# Substitutions in an antibody Fv modelled against ribosomal protein bS16

The target was bS16, a protein of the small ribosomal subunit of Acholeplasma laidlawii. The site combined strands bearing aromatic and small nonpolar side chains with neighbouring loops rich in basic and polar residues.

Target sequence: MAVKLRLQRFGNHKRPFYRIVAADAKAPRDGKFLEIVGTYEPIKGAVAVDSEKVQAWMNNGAQPTDTVKSLFKKFNVLNK

Starting Fv: VH: QVQLVQSGAEVKKPGASVKVSCKAFGYNLKFDLIHWVRQAPGQGLEWVGWILPALSSTNYAQKFQGRVTMTRDTSISTAYMELSRLRSDDTAVYYCARLATSPDDDDIWGQGTMVTVSS VL: DIQMTQSPSSVSASVGDRVTIACRASESVDDDLNWYQQRPGKAPQLLIYAASNLESGVPSRFSGSGSGTDFTLTINSLQPEDFATYYCQQNYGSPPTFGGGTKLEIK

Predicted starting complex, target first:
């Protein structure tokens, strides 16, 4: 099973929010996920993650999508 | 499996404050919006505000600006709503809720907390 | 804020009847319109999401329709457990807002 760290949309039309989730790579983007590891608020321009959970997933082979990778870089979420 | 459990009923005098708690079981409250909605006896549902715990982000209905404060303690998966300078027309059941935003989301409501404000 | 207007405010009906409840938004909410059922002393429960989709476990006698500003909830062949208050709620805007409710009473 290939696992991705990816964005899942939530919130509403006038106030979007995203979850950062660990999910099976074959699962639909906004479908079921294995674990929520963070959140992204586009309007405020802010990201929060559970760094321990993110690191654990990545150590077990989970790959962030390009979008999540960019967010981690832009906001210095993982000090690596 | 997923639940929101609220603190017990409160009786307050006008001018006092009340703080209602909302504890999440079975999921991580930290990364999701928690809404607060109230319902006066015999009346409809009224949105009070939301908090996104992980980012300390809040949004309050204009009617409650300056009187409501929403906080959290993510270490115990708990959100709080504090309403100050209580009036008799603040008497209501106060609900916390996670409102569904996609087909695969669950809509989850706390059991409600009755707050009675009387002289 | 997006205002939600429900009509009627109450309905008196018998078991077996068909009931229609209307909800109108002050501006388009696309299909981001939910219907809730609230039994006395209980928290609201989601019946219908995105205007027309039944929540899991909701009987098929419930249906929703509409988009934009005008929405309806229809209950075919009322059952005794359906006597409750019904609320529409838009989740298009911030804040999400509720209609004033429709109380469905027996007879």
């Amino acid at each position: 099973m290939a696992v991705k760290l990816r964005l899942q949309r939530f919130g509403n039309h006038k106030r979007p929010f995203y979850r950062i989730v660990a999910a099976d790579a074959k699962a639909p983007r906004d479908g079921k996920f294995l674990e929520i590891v963070g959140t992204y608020e586009p309007i405020k321009g802010a990201v929060a993650v559970d760094s321990e959970k993110v690191q654990a997933w990545m150590n077990n082979g989970a790959q962030p999508t390009d979008t999540v990778k960019s967010l981690f870089k832009k906001f210095n979420v993982l000090n690596k | 499996q997923v639940q929101l459990v609220q603190s017990g009923a409160e009786v307050k005098k006008p001018g006092a404050s009340v703080k209602v708690s909302c504890k999440a079981f079975g999921y991580n409250l930290k990364f999701d919006l928690i809404h607060w909605v109230r319902q006066a006896p015999g009346q409809g549902l009224e949105w009070v505000g939301w908090i996104l715990p992980a980012l300390s982000s809040t949004n309050y209905a204009q009617k409650f600006q300056g009187r409501v404060t929403m906080t959290r303690d993510t270490s115990i998966s708990t959100a709080y709503m504090e309403l100050s300078r209580l009036r008799s027309d603040d008497t209501a059941v106060y609900y916390c809720a996670r409102l569904a935003t996609s087909p695969d989301d669950d809509d989850i409501w706390g059991q409600g907390t009755m707050v009675t404000v009387s002289s | 804020d997006i205002q939600m207007t429900q009509s009627p405010s109450s309905v008196s009906a018998s078991v077996g009847d068909r009931v229609t409840i209307a909800c109108r938004a002050s501006e388009s909410v696309d299909d981001d319109l939910n219907w809730y059922q609230q039994r006395p002393g209980k928290a609201p429960q989601l019946l219908i999401y995105a205007a027309s989709n039944l929540e899991s476990g909701v009987p098929s006698r419930f249906s929703g329709s509409g988009s934009g500003t005008d929405f309806t909830l229809t209950i075919n062949s009322l059952q005794p457990e359906d006597f409750a208050t019904y609320y529409c709620q838009q989740n298009y805007g911030s804040p999400p807002t509720f209609g004033g409710g429709t109380k469905l009473e027996i007879k």

All structures and binding outcomes here were computed predictions, not experimental measurements. Numbering is sequential along each chain and follows no antibody scheme. Binder residues are labelled heavy or light, and unlabelled residues belong to the target.

## 1. N to S at light position 91

Following this CDR-L3 substitution, the complex was predicted to be about equally stable. Serine kept the backbone hydrogen bond to N12 but lost the one made by the asparagine side chain, suggesting that the latter was dispensable. The parent sequence, meaning the best design so far, was replaced only when a mutant improved on it, so it stayed.

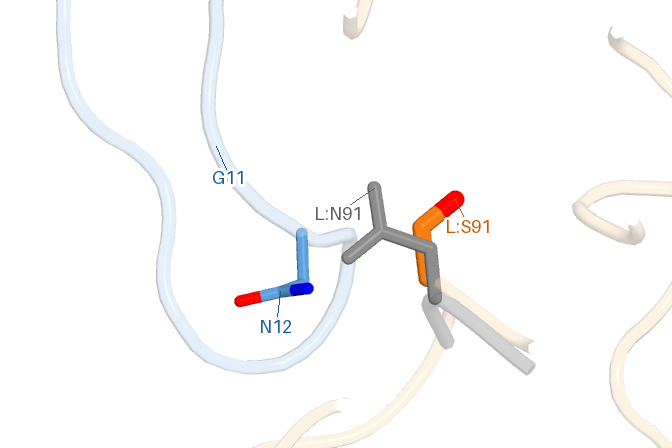
N to S at light position 91, with the old side chain in gray, the new one in orange and target G11 and N12 in blue. Dashes in these pictures mark polar contacts in a single prediction; the discussion ignores those that don't recur across predictions.

## 2. N to Q at light position 91

This mutant was classified as neutral for predicted affinity. The longer amide, like serine, held N12 through the backbone alone.

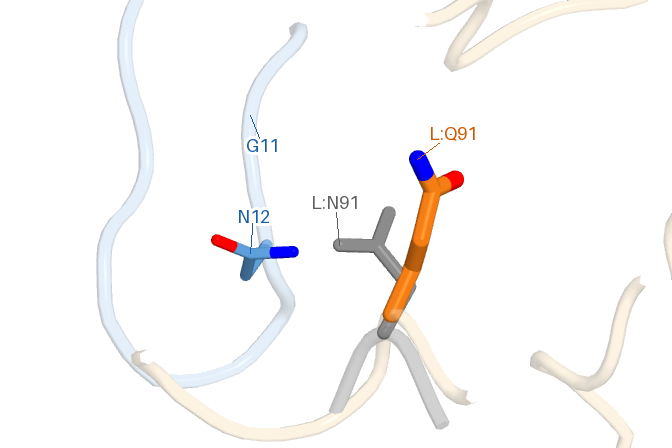
N to Q at light position 91, beside target G11 and N12.

## 3. W to E at heavy position 50

Swapped into the parent sequence, glutamate did not appreciably alter predicted binding. The CDR-H2 tryptophan had rested against R15 and F17, whereas glutamate formed a salt bridge with R15. The new charge pair may have offset the lost aromatic packing.

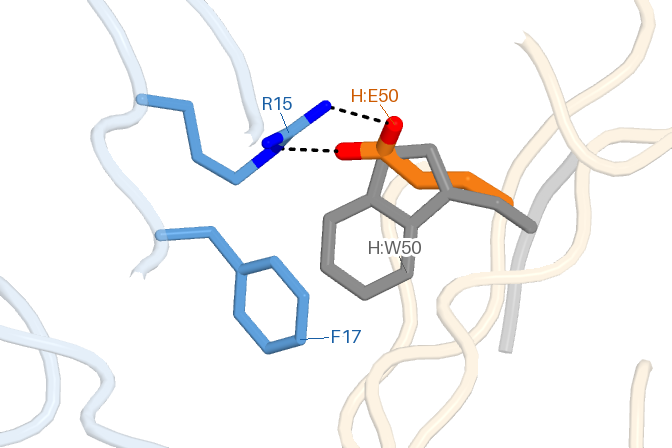
W to E at heavy position 50, with target R15 and F17.

## 4. D to N at heavy position 104 and Y to N at light position 92

In this mutant, modelled recognition of the target was intact. Light N92 gave up the tyrosine's packing and hydrogen bonds with H13 and K14, while heavy N104 in CDR-H3 kept contact with G31 and added K32. Gains and losses may have cancelled.

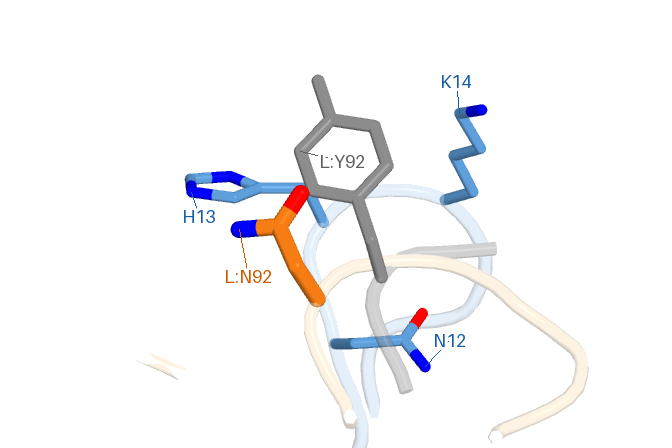
Y to N at light position 92, with target N12, H13 and K14.

## 5. D to E at heavy position 105 and N to T at light position 91

This mutant's affinity was estimated to be lower than that of the parent sequence. Heavy D105 had formed a salt bridge with R19, and light N91 had hydrogen-bonded to N12. The mutant could not be placed reliably on the target, so neither substitution could be singled out.

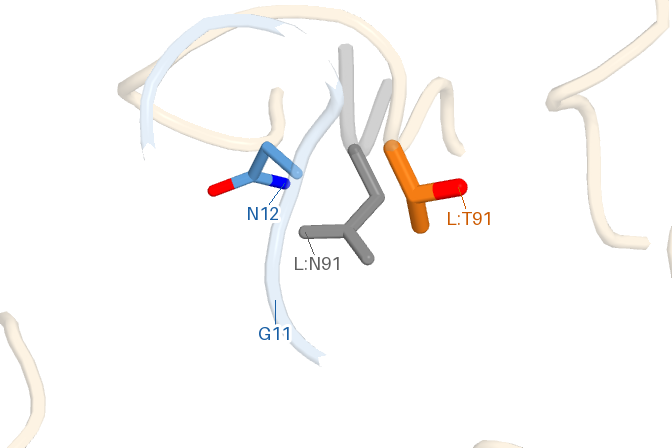
N to T at light position 91, near target G11 and N12.

## 6. L to M at heavy position 55

Methionine, when placed in the parent sequence, left predicted binding about where it was. It kept the CDR-H2 leucine's contacts with T39, A46 and A48 and also reached E41 and V47, but heavy S57 lost its hydrogen bond to E41. Broader contact brought no evident net benefit.

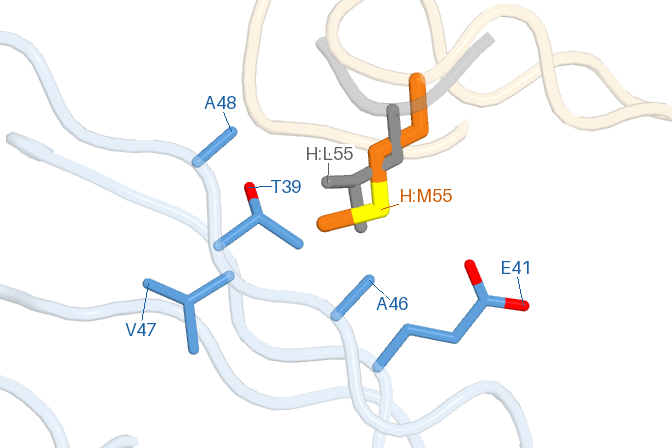
L to M at heavy position 55, among target T39, E41, A46, V47 and A48.

## 7. D to V at heavy position 32

Following this CDR-H1 substitution, the complex was predicted to be less stable. Aspartate had paired with R19, and the mutant yielded no dependable binding geometry. Valine cannot balance an arginine's charge, which plausibly explained the decline.

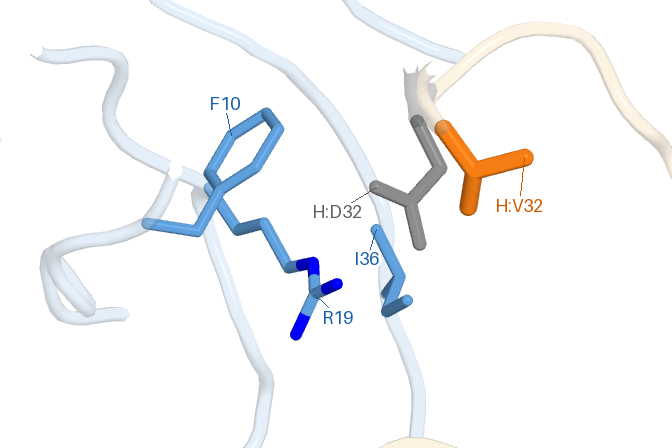
D to V at heavy position 32, with target F10, R19 and I36.

## 8. S to Y at heavy position 57

The prediction classified this mutant as affinity-enhancing. The CDR-H2 serine had hydrogen-bonded to E41, whereas tyrosine lay against both E41 and K44. Heavy F31 also gained a backbone hydrogen bond to T39. Long charged side chains have nonpolar stems, and covering these with a ring may have been worth more than a small polar contact. The substitution was carried forward.

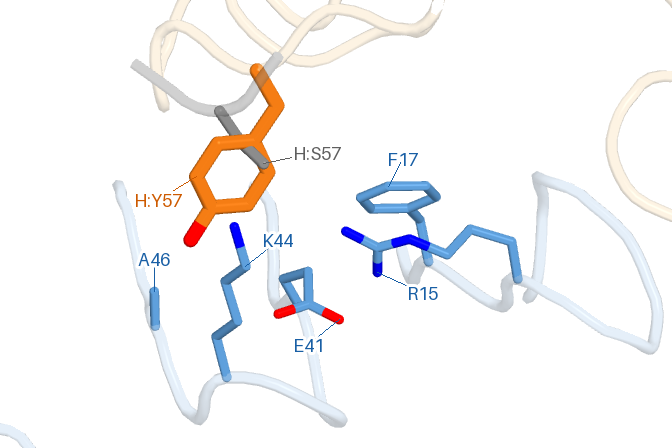
S to Y at heavy position 57, with target R15, F17, E41, K44 and A46.

## 9. Y to L at heavy position 57 and Y to D at light position 92

Introduced into the parent sequence, this pair impaired predicted binding. Heavy L57 still touched E41 and K44. Light D92 gained a salt bridge with K14 but lost the packing and main-chain hydrogen bonds with H13 and K14. Removing either ring could have been responsible.

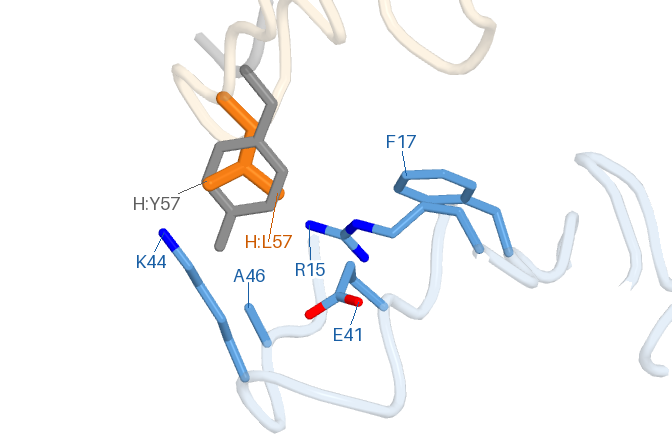
Y to L at heavy position 57, with target R15, F17, E41, K44 and A46.

## 10. N to Q at light position 91, with heavy Y57 present

In this mutant, predicted recognition was essentially unchanged. Light N91 now only grazed the G11 to H13 loop in the parent sequence. Glutamine restored a backbone hydrogen bond to N12, but light Y92 lost one to H13, possibly an even trade.

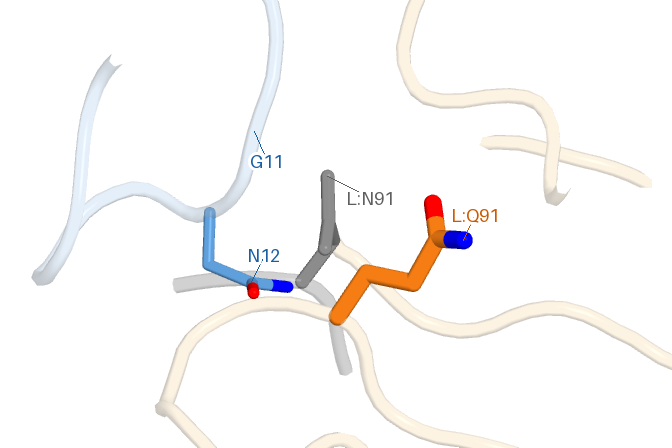
N to Q at light position 91, next to target G11 and N12.

## 11. P to E at heavy position 103

Affinity was estimated to be close to that of the parent sequence. Proline had only brushed D30, whereas glutamate formed a salt bridge with R9. Elsewhere in CDR-H3, heavy D104 replaced heavy D105 as a partner of R19, and heavy T101 lost its packing against F10 and G11, perhaps cancelling the gain.

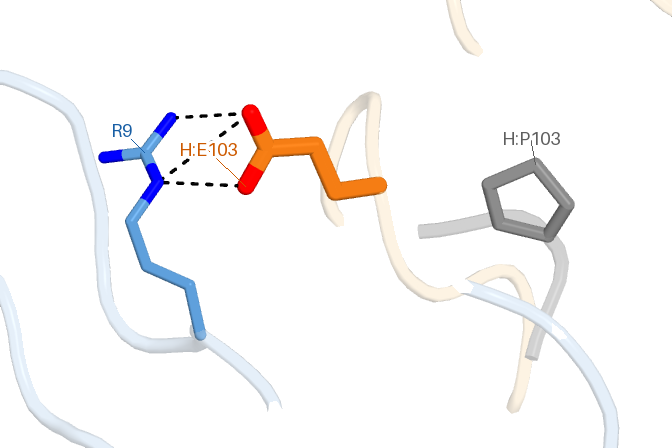
P to E at heavy position 103 near target R9, with the old binder laid onto the new pose.

## 12. F to Q at heavy position 31 and D to T at heavy position 106

Placed in the parent sequence, these substitutions caused a large unfavorable shift in predicted binding. No reliable pose emerged. Heavy F31 had covered I36, V37, G38, T39, A48, V49 and D50, while heavy D106 had made no persistent contact. Losing a ring from this largely nonpolar patch seemed the likelier cause, although an effect on CDR-H3 shape could not be excluded.

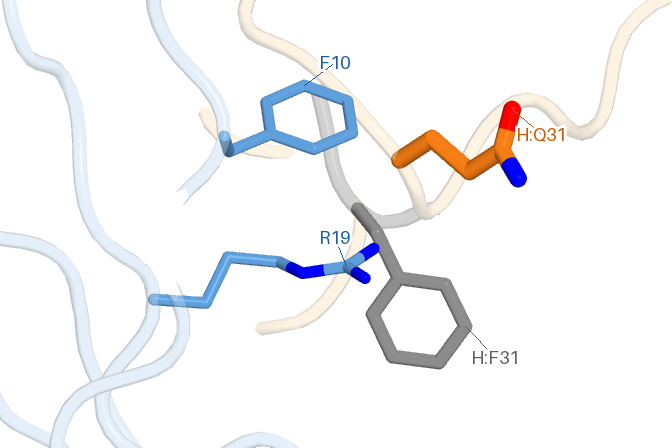
F to Q at heavy position 31, with target F10 and R19 and the old binder laid onto the new pose.

## 13. N to Q at light position 91 and P to S at light position 95

Following these substitutions, the complex was predicted to be more stable. Neither original residue had engaged the target firmly. Light Q91 now made a main-chain hydrogen bond with the H13 backbone, light S95 skimmed N12, and heavy T101 bonded to the G11 backbone. Glutamine alone had been neutral, so replacing proline may have let CDR-L3 settle differently, though serine was never tested alone. Both substitutions entered the parent sequence.

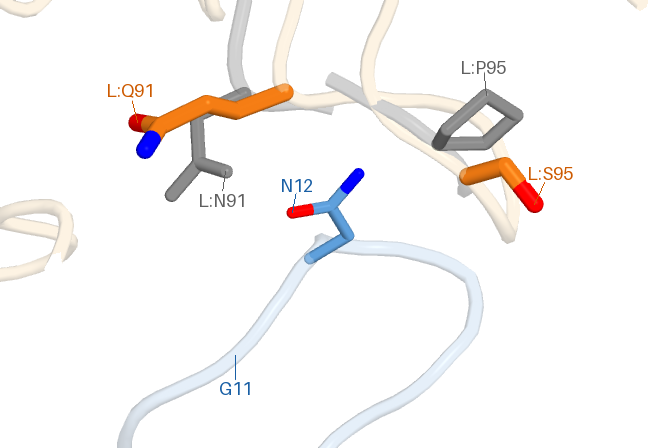
N to Q at light position 91 and P to S at light position 95, with target G11 and N12.

## 14. L to F at heavy position 99 and S to T at heavy position 102

This mutant was computed to be affinity-reducing. Neither residue at heavy position 99 held a lasting target contact, while heavy T102 packed against Q8, which serine had merely approached. The hydrogen bonds from heavy F31 to T39 and heavy T101 to G11 disappeared, suggesting that added bulk at one or both positions disturbed the fit.

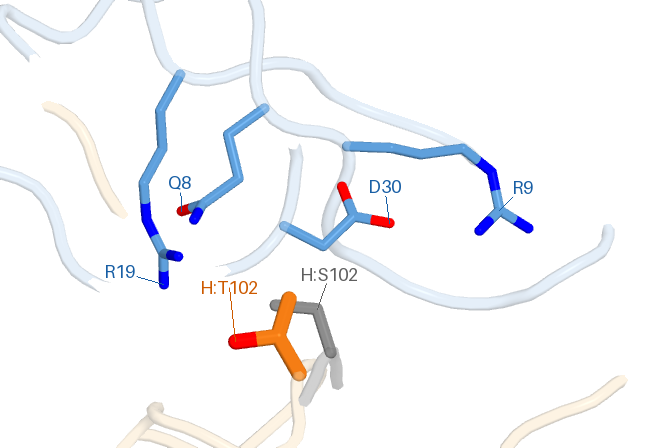
S to T at heavy position 102, with target Q8, R9, R19 and D30.

## 15. G to L at light position 93

Swapped into the parent sequence, leucine severely impaired predicted binding. It contacted K14 but lost glycine's backbone hydrogen bond to N12. Heavy F31 also lost contacts with T39 and A48, suggesting that the disturbance spread across the interface.

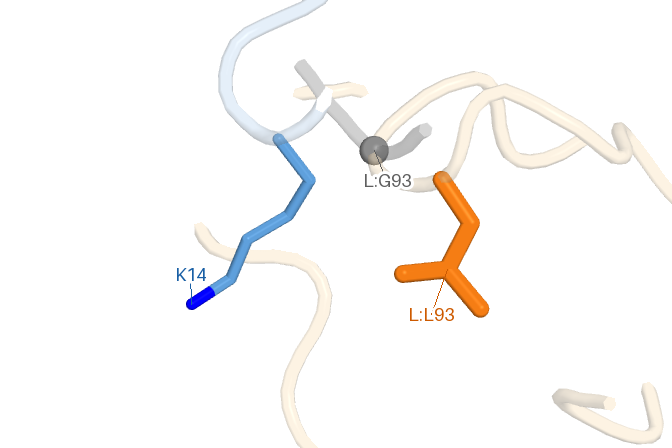
G to L at light position 93, beside target K14.

## 16. G to D at light position 93

In this mutant, modelled recognition was far poorer. The glycine's hydrogen bond to N12 was again lost, and light Q91 switched its backbone bond from H13 to N12. Since nonpolar and acidic replacements both fared badly, the loop probably depended on glycine's small size or backbone freedom.

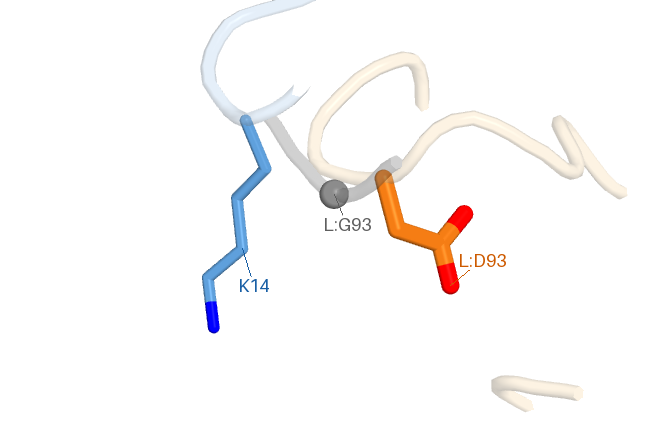
G to D at light position 93, beside target K14.

## 17. D to T at heavy position 104

Affinity was estimated to be slightly higher than that of the parent sequence. Aspartate had touched G31 and K32, with a backbone hydrogen bond to K32. Threonine kept the G31 contact and bonded to the D30 backbone instead. A neutral hydroxyl may have suited this spot beside an acidic residue better than a carboxylate. The substitution was retained.

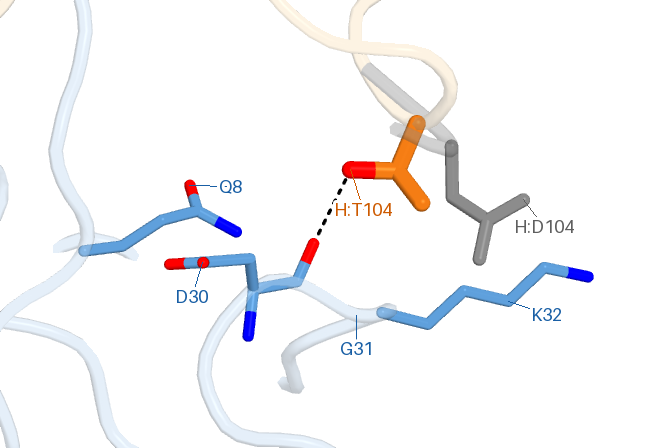
D to T at heavy position 104, with target Q8, D30, G31 and K32.

## 18. P to G at heavy position 103

Glycine, when placed in the parent sequence, left predicted binding much as it was. Neither residue consistently touched the target, and packing elsewhere showed both gains and losses. Proline's rigidity appeared unnecessary here.

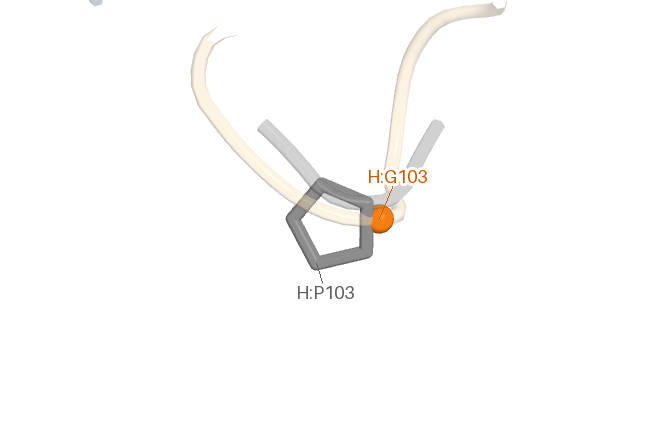
P to G at heavy position 103, with no target residue close enough to be drawn.

## 19. P to Y at light position 96

Following this substitution, the complex was predicted to be far less stable. Tyrosine packed against N12, which proline had scarcely reached. However, heavy L33 lost its packing against F17, heavy Y57 its contact with A46, and heavy T101 its hydrogen bond to G11. The bulky ring may have displaced the neighbouring heavy-chain loops.

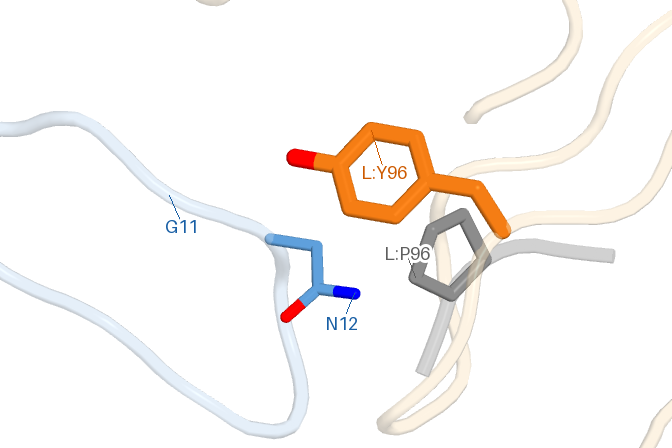
P to Y at light position 96, with target G11 and N12.

## The resulting design

Mutant 17 was the best design overall. It carried S to Y at heavy position 57, D to T at heavy position 104, N to Q at light position 91 and P to S at light position 95. Its predicted binding was far better than that of the starting Fv, with moderate confidence in the modelled interface.

Final Fv: VH: QVQLVQSGAEVKKPGASVKVSCKAFGYNLKFDLIHWVRQAPGQGLEWVGWILPALSYTNYAQKFQGRVTMTRDTSISTAYMELSRLRSDDTAVYYCARLATSPTDDDIWGQGTMVTVSS VL: DIQMTQSPSSVSASVGDRVTIACRASESVDDDLNWYQQRPGKAPQLLIYAASNLESGVPSRFSGSGSGTDFTLTINSLQPEDFATYYCQQQYGSSPTFGGGTKLEIK

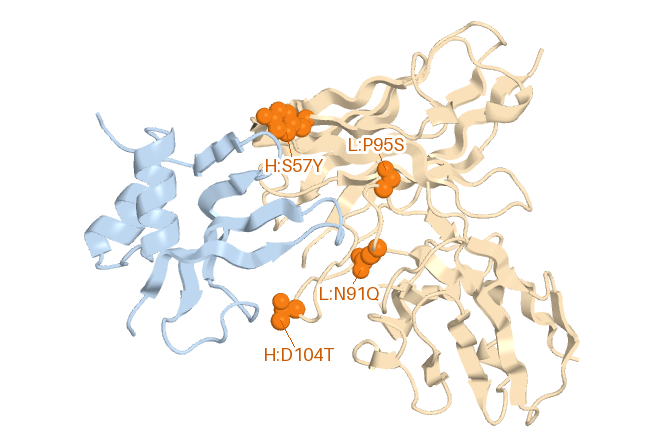
The whole final complex, with the target in pale blue, the binder in pale orange and side chains that differ from the start as orange spheres.

## What the predictions favored

On the strands, the predictions favored aromatic and nonpolar coverage. Heavy F31 lay over the patch around V37 and A48, heavy L33, W50 and L52 gathered around F17, and heavy Y57 rested against E41, K44 and A46. Acidic side chains at heavy positions 32 and 105 paired with R19, and threonine at heavy position 104 gave a slight advantage beside D30.

Along the N12 to K14 loop, backbone fit appeared to matter most, with glycine favored at light position 93, proline at light 96, and light Q91 combined with light S95. Heavy positions 50, 55 and 103 tolerated the replacements tried.

The predictions argued against adding a side chain at light 93, a bulky ring at light 96 or a nonpolar residue at heavy 32. Less directly, paired substitutions cautioned against making heavy 31 polar or enlarging heavy 99 and 102 together. New salt bridges or additional contacts were not by themselves enough to improve predicted binding.